# Antibody replacements against ferrous iron transport protein A

Target, bacterial ferrous iron transport protein A: MPQSATPSLDLSQLPLNCEAIISSIAAAPRLASRLRELGFLPGQPLRVLRAGSALIVQIGETRLAMRRRDATSIRLVS

Starting antibody Fv: VH: EVQLEQSGAELMKPGASVKISCKATGYKFKFYILEWIKQRPGHSLEWIGEILPFQGDTYYNEKVKGKVTFTADASSNTAYMQLSSLTSEDSAVYYCARDDYGLDYWGQGTTLTVSS VL: DIELTQSPATLSVTPGDSVSLSCRASQSVNSYLHWYQQKSHESPRLLIKYANTLESGIPSRFSGSGSGTDFTLSINSVETEDFGVYFCQQNKSDTDTFGGGTKLDIK

Predicted starting complex, target first:
């Protein structure tokens, strides 16, 4: 499977309706703590529901909008 | 067609507050980040911040902390920027703009003049 | 904040000339660099996104290049409607910033 990640794939690169598995969070401590509280943990699946400039992401039963620049901090299993 | 229509020019006194509106038509308002930009005469464009209308999350330039508040009303597809404790430094043209991998649509601008 | 330095501040040319406008970032913005045109009494207009992607509806005489810290907007054969001010913008960092602008004037 071709990967956009050499370097690694991040959430901002995931197409609409694709599912992926979180590998790590590479964010500043405050953002990283917030993301972990929302369920962004290594091994968790997620899905992009909307591909506009505000990414609408589903993880578990939670849906939330996030900026693409924040999504670059969420690394995915390739 | 995508349009961002801003409220009209404002003439205000120092210390007052003002609320500028930006009505969006022609696209799915809640799925796009909306940006606010300031342009003073003789200065470049200055990013004020942005709002994610889906849940109302806001991000502000640190330089405007405490001065600016963004809100959005998804039912009317309208974003608002409130400026408080106005000074002459707040005199500028203020733009709203849609972010879609670049600021592809801009409002017409709202001129704010603060004079004693 | 990432500072964007545009040069020259003013560029005077004759219609038909080809020009290059420079934007230099104080640290890498990868390809998260966008170009806008602003004519007198108008809102800015997006020309180039992500360093080199031409926005729909923009004439092909405009092109962008660069990555990291050094970026160039090129205009092949300037037309009279191209005169105005050009701004670069980065949105890689948590705070967006704009360059100071380059004014393109008729000679």
């Amino acid at each position: 499977m071709p990967q956009s990640a050499t370097p690694s794939l991040d959430l901002s690169q995931l197409p609409l309706n694709c599912e992926a598995i979180i590998s790590s969070i590479a964010a500043a401590p405050r953002l990283a703590s917030r993301l972990r509280e929302l369920g962004f943990l290594p091994g968790q699946p997620l899905r992009v529901l909307r591909a506009g400039s505000a990414l609408i992401v589903q993880i578990g039963e939670t849906r939330l909008a996030m900026r693409r620049r924040d999504a670059t901090s969420i690394r995915l299993v390739s | 067609e995508v349009q961002l229509e801003q409220s009209g020019a404002e003439l205000m006194k120092p210390g007052a507050s003002v609320k500028i509106s930006c009505k969006a038509t022609g696209y799915k308002f809640k799925f796009y980040i909306l940006e606010w930009i300031k342009q003073r005469p003789g200065h470049s464009l200055e990013w004020i911040g942005e709002i994610l209308p889906f849940q109302g999350d806001t991000y502000y330039n640190e330089k405007v902390k405490g001065k600016v508040t963004f809100t959005a009303d998804a039912s009317s597809n309208t974003a608002y920027m409130q400026l408080s404790s106005l000074t002459s430094e707040d005199s500028a043209v203020y733009y709203c703009a849609r972010d879609d991998y670049g600021l592809d649509y801009w409002g017409q601008g709202t001129t704010l003049t603060v004079s004693s | 904040d990432i500072e964007l330095t545009q040069s020259p501040a003013t560029l005077s040319v004759t219609p038909g000339d080809s020009v290059s406008l420079s934007c230099r970032a104080s640290q890498s913005v990868n390809s998260y660099l966008h170009w806008y045109q602003q004519k007198s009494h108008e809102s800015p207009r997006l020309l180039i996104k992500y360093a080199n992607t031409l926005e729909s509806g923009i004439p092909s005489r405009f092109s962008g290049s660069g990555s990291g810290t050094d970026f160039t907007l090129s205009i092949n054969s300037v037309e009279t409607e191209d005169f105005g001010v050009y701004f670069c913008q980065q949105n890689k960092s948590d705070t967006d910033t704009f360059g100071g602008g380059t004014k393109l004037d008729i000679k």

The antibody meets target strand residues, including I56 and A65, the loop at S53, and an arginine cluster, R67, R68 and R69. Numbering is sequential along each chain. Antibody residues are marked heavy or light; all others are the target's. All structures and outcomes here are computed, and real binding may differ.

Each round modifies the parent sequence, the best design so far.

## Round 1: heavy F54S + D100N

Problem: Heavy F54, in CDR-H2, rests against I56 and A65; heavy D100, in CDR-H3, grazes S53. How does predicted binding compare after F54S + D100N?

Solution: It is far worse, with no reliable pose. Losing the hydrophobic ring may matter, but neither replacement is tested alone.

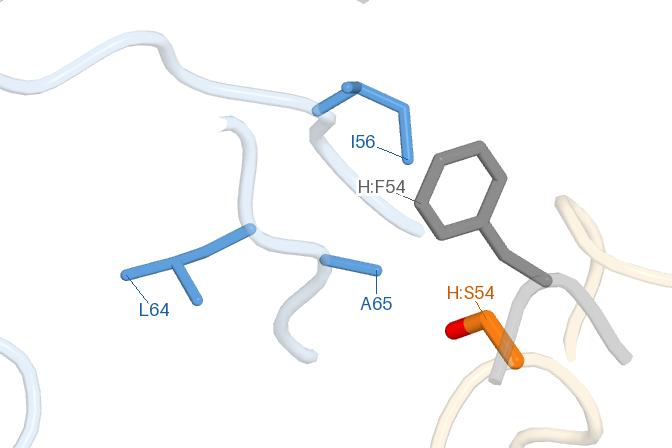
Heavy F54S near target I56, L64 and A65, with the old side chain gray, the new one orange and the target blue. These views use one predicted model apiece and draw its polar contacts as dashes; only those that persist from model to model count as bonds in the text.

## Round 2: heavy Q55F

Problem: Heavy Q55 contacts A65 and hydrogen-bonds to its backbone. Up, down or flat: modelled binding after Q55F?

Solution: Sharply down. The ring meets L64 and A65 but cannot make the hydrogen bond, and heavy F54 loses A65. Both losses may contribute.

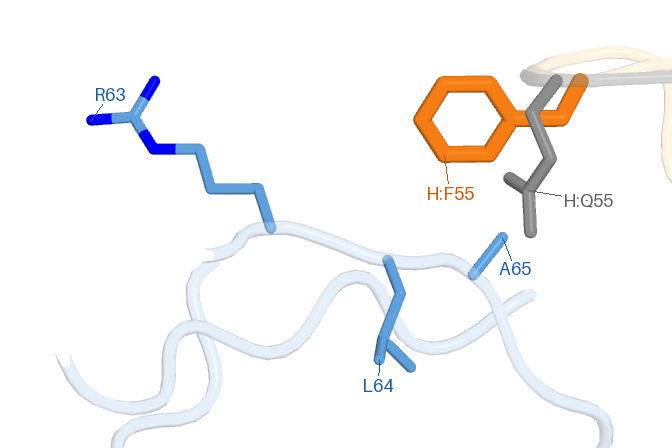
Heavy Q55F near target R63, L64 and A65.

## Round 3: heavy F31L + D99E

Problem: Heavy F31, in CDR-H1, lies against R50 and I56; heavy D99 contacts S53 and makes a backbone hydrogen bond to it. Does F31L + D99E gain or lose predicted affinity?

Solution: Neither. Heavy L31 loses I56 but adds a backbone hydrogen bond to R50, while heavy E99 only brushes S53. Gains and losses may cancel.

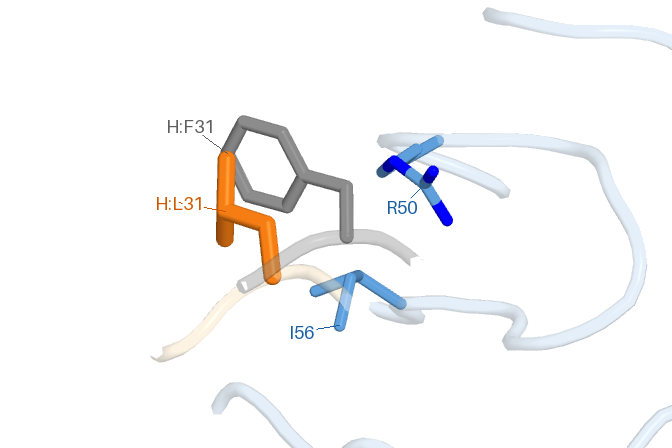
Heavy F31L near target R50 and I56.

## Round 4: heavy Y59R

Problem: Heavy Y59 lies along R67. Is Y59R expected to bind weaker or stronger?

Solution: Weaker. The arginine keeps R67 and forms a salt bridge with D70, but brings positive charge near R34, R67 and R69. Repulsion probably outweighs the new pairing.

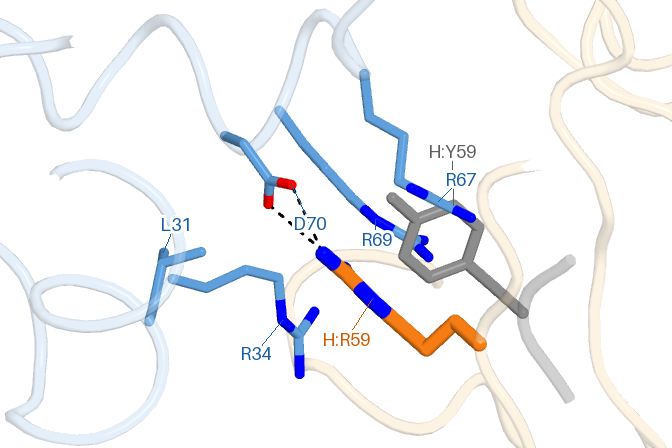
Heavy Y59R near target L31, R34, R67, R69 and D70.

## Round 5: heavy F54V

Problem: The heavy F54 ring covers I56 and A65. How does F54V compare in predicted binding?

Solution: It is worse. Valine hardly reaches either residue, suggesting that this patch needs size as well as hydrophobicity.

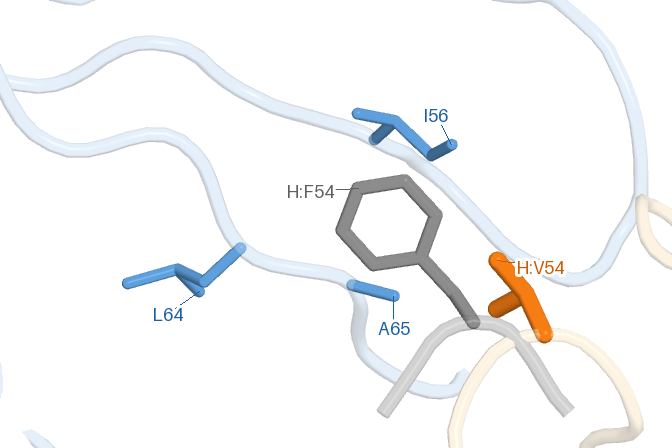
Heavy F54V near target I56, L64 and A65.

## Round 6: heavy L52R + D99E

Problem: Heavy L52 nestles against A65, M66 and R67, and heavy D99 bonds to S53. Up, down or flat: computed binding after L52R + D99E?

Solution: Far down, without a dependable pose. A long, positive side chain beside R67 is a plausible cause, though it is not isolated.

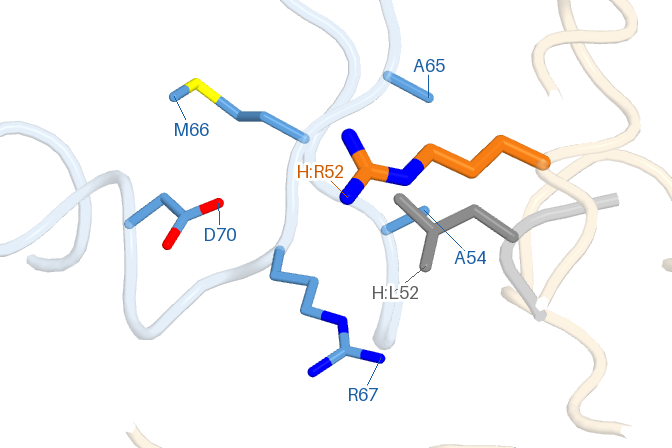
Heavy L52R near target A54, A65, M66, R67 and D70.

## Round 7: light N91T

Problem: Light N91, in CDR-L3, skims R69. Does N91T gain or lose predicted affinity?

Solution: It gains, and joins the parent sequence. Threonine also only skims R69, so the contacts do not explain the improvement.

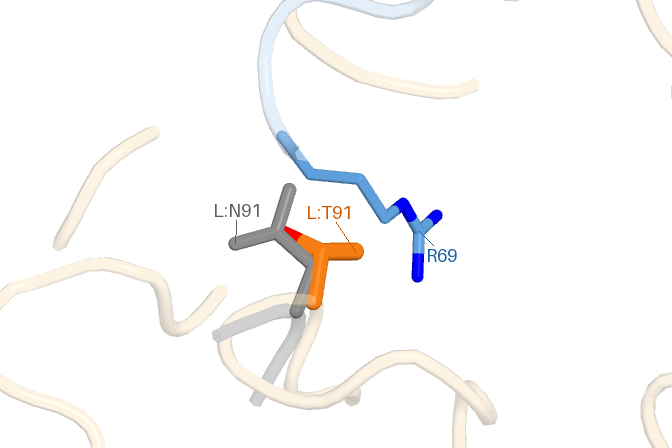
Light N91T near target R69.

## Round 8: light D96E

Problem: Light D96 forms a salt bridge with R69. Would D96E be predicted to bind weaker or stronger?

Solution: Roughly equally, and aspartate stays. Glutamate keeps the bridge, so charge seems to matter more than length here.

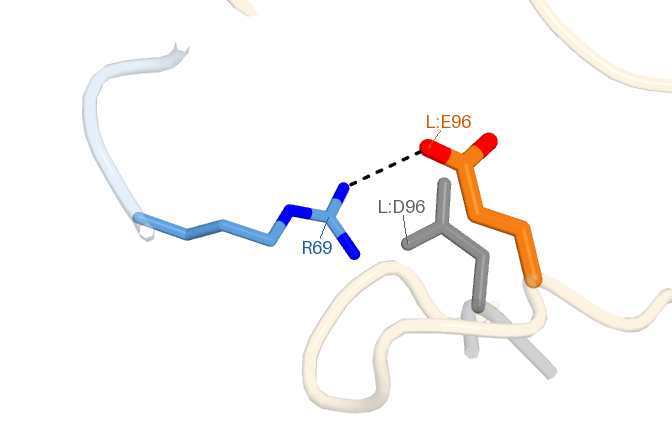
Light D96E near target R69.

## Round 9: heavy D99E

Problem: Heavy D99 now hydrogen-bonds to S53 through its side chain. How does modelled binding compare with D99E alone?

Solution: It is worse. Glutamate contacts S53 but bonds through the backbone instead, and heavy Y101 loses its backbone bond to S53. The shorter acid may fit this parent's loop better.

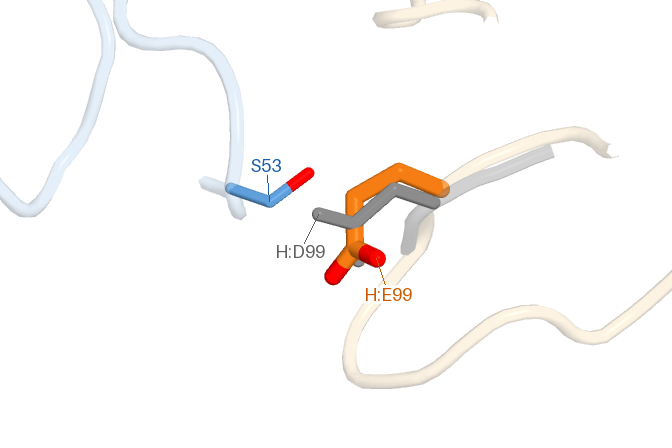
Heavy D99E near target S53.

## Round 10: heavy D99W

Problem: Heavy D99 is hydrogen-bonded to S53. Up, down or flat: predicted binding after D99W?

Solution: Steeply down, with no trustworthy pose. Tryptophan removes the carboxylate and probably crowds the loop.

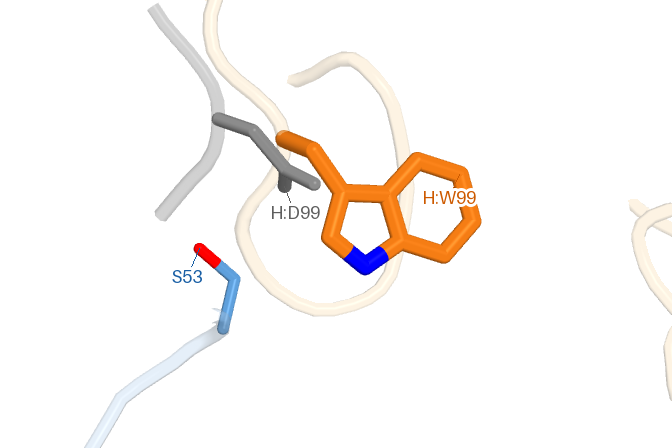
Heavy D99W near target S53.

## Round 11: heavy Y59G

Problem: Heavy Y59 leans on R67. Does Y59G gain or lose expected affinity?

Solution: It loses heavily, and no convincing pose emerges. Glycine offers R67 no side chain and may also loosen CDR-H2.

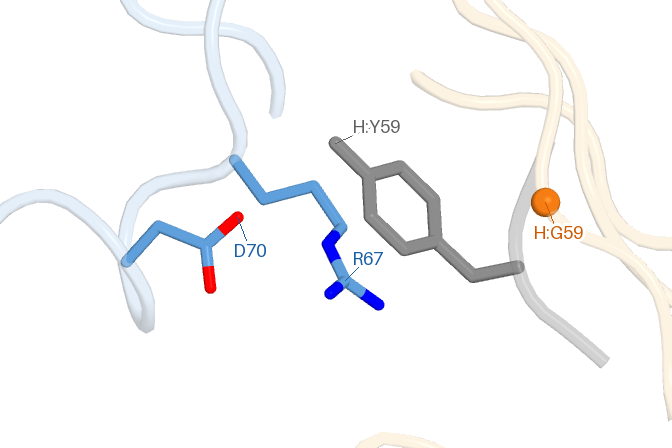
Heavy Y59G near target R67 and D70.

## Round 12: heavy L52Y + D100S

Problem: Heavy L52 touches A65, M66 and R67; heavy D100 sits at the edge of S53. Is L52Y + D100S predicted to bind weaker or stronger?

Solution: Much weaker, with the pose uncertain. Tyrosine may be too bulky, or the lost acid may matter; the pair cannot be separated.

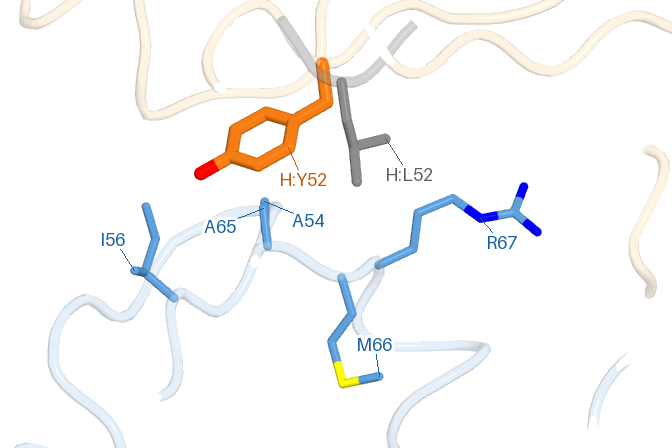
Heavy L52Y near target A54, I56, A65, M66 and R67.

## Round 13: heavy I33S + D57F

Problem: Heavy I33 contacts S53, A54 and R67; heavy D57 forms a salt bridge with R34. How does predicted binding compare after I33S + D57F?

Solution: It is better, and both join light N91T in the parent sequence. Heavy S33 just brushes A54, while heavy F57 trades the bridge for contact with L38. Heavy T58 gains a backbone hydrogen bond to R34, and heavy Y101 settles against S53. These contacts may outweigh the losses, but neither replacement can be credited alone.

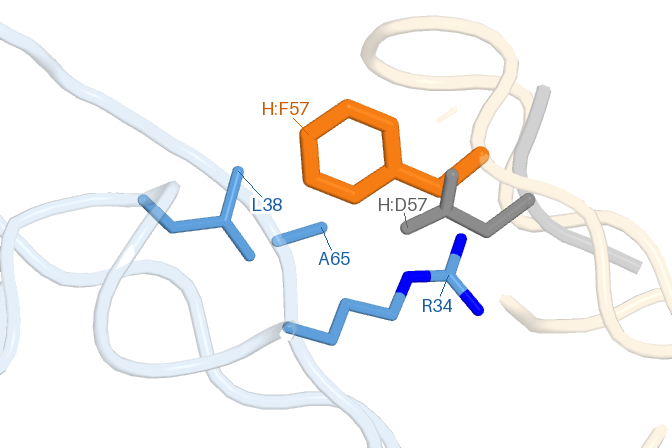
Heavy D57F near target R34, L38 and A65.

## Round 14: heavy Q55D + Y59F

Problem: Heavy Q55 touches L64 and A65 and bonds to the A65 backbone; heavy Y59 meets R34 and R67. Up, down or flat: modelled binding after Q55D + Y59F?

Solution: Far down. Heavy D55 keeps the bond but loses L64, heavy F59 swaps R34 for D70, and hydrogen bonds to S53 rearrange. Keeping the A65 bond is apparently not enough.

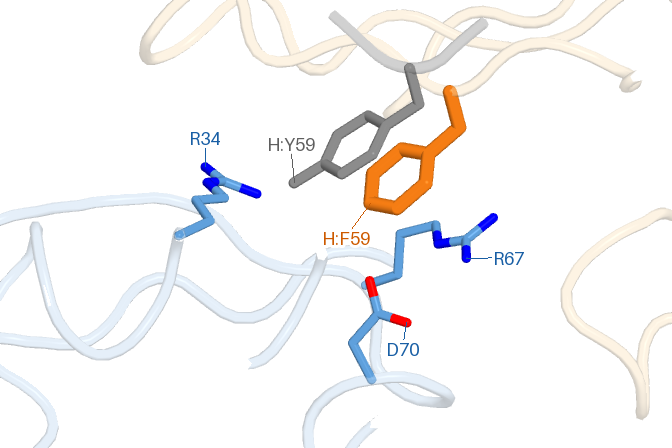
Heavy Y59F near target R34, R67 and D70.

## Round 15: heavy F54R

Problem: Heavy F54 now spans I56, R63, L64 and A65. Does F54R gain or lose predicted affinity?

Solution: It loses a great deal. Arginine retains I56 and A65 but gives up R63 and L64. A flexible, charged chain is probably a poor substitute for a broad nonpolar ring.

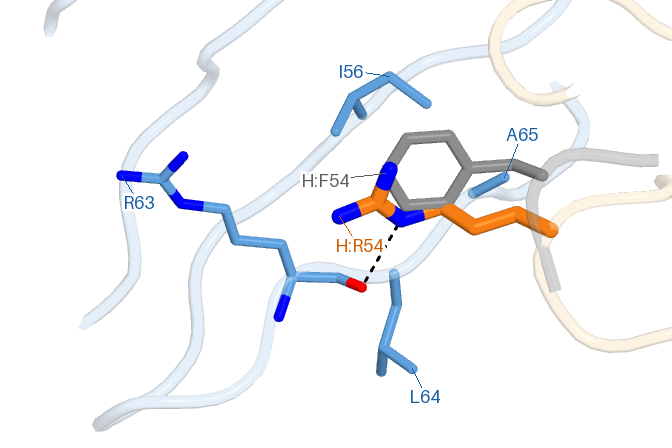
Heavy F54R near target I56, R63, L64 and A65.

## Round 16: heavy Y59F + D99E

Problem: Heavy Y59 rests on R34 and R67, and heavy D99 bonds to S53. Is Y59F + D99E expected to bind weaker or stronger?

Solution: About equally, so the parent stays. Heavy F59 keeps both arginines, and heavy E99 bonds to S53 through side chain and backbone. The tyrosine hydroxyl seems dispensable here, which points to Q55D in round 14 without proving it responsible.

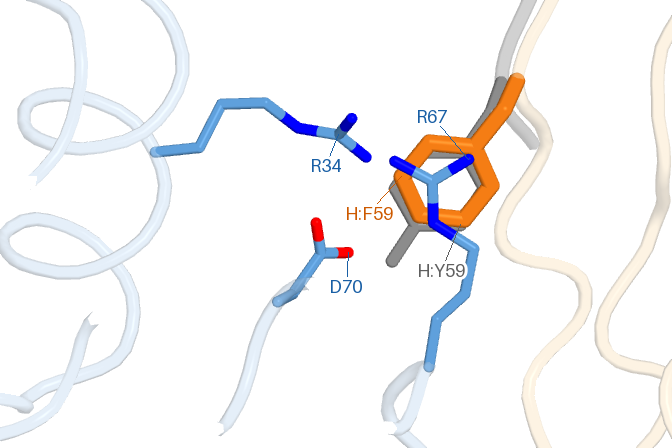
Heavy Y59F near target R34, R67 and D70.

## The resulting design

The best design carries light N91T and heavy I33S + D57F. It is predicted to bind better than the start, with moderate confidence in the interface.

Final sequence: VH: EVQLEQSGAELMKPGASVKISCKATGYKFKFYSLEWIKQRPGHSLEWIGEILPFQGFTYYNEKVKGKVTFTADASSNTAYMQLSSLTSEDSAVYYCARDDYGLDYWGQGTTLTVSS VL: DIELTQSPATLSVTPGDSVSLSCRASQSVNSYLHWYQQKSHESPRLLIKYANTLESGIPSRFSGSGSGTDFTLSINSVETEDFGVYFCQQTKSDTDTFGGGTKLDIK

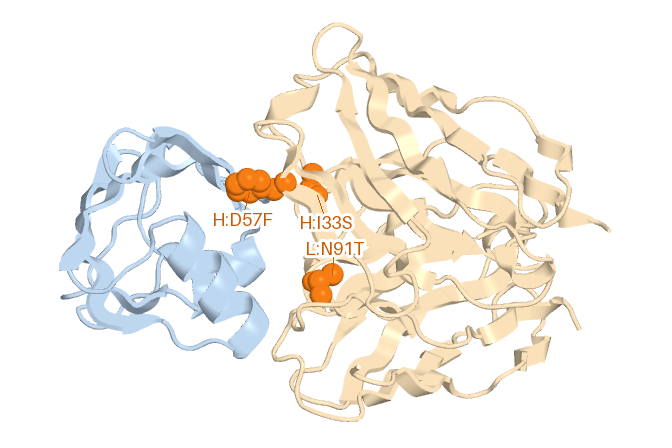
The final complex, target pale blue and antibody pale orange, with side chains changed from the start as orange spheres.

## What this target wants

The predictions favor a large nonpolar ring at heavy 54 over I56 and A65, glutamine at heavy 55 bonding to the A65 backbone, and an aromatic at heavy 59 against R67. They also favor threonine at light 91 and, as a pair, serine at heavy 33 with phenylalanine at heavy 57 reaching L38.

In the model, acids at heavy 50, light 94 and light 96 pair with R67 or R69, and either acid serves at light 96. Heavy D99 and Y101 hold S53; glutamate at heavy 99 breaks even only in some combinations. Leucine remains the safest choice at heavy 52, although its alternatives appear only in pairs.

The predictions disfavor arginine or small side chains at heavy 54 and 59, and bulky rings at heavy 55 and 99.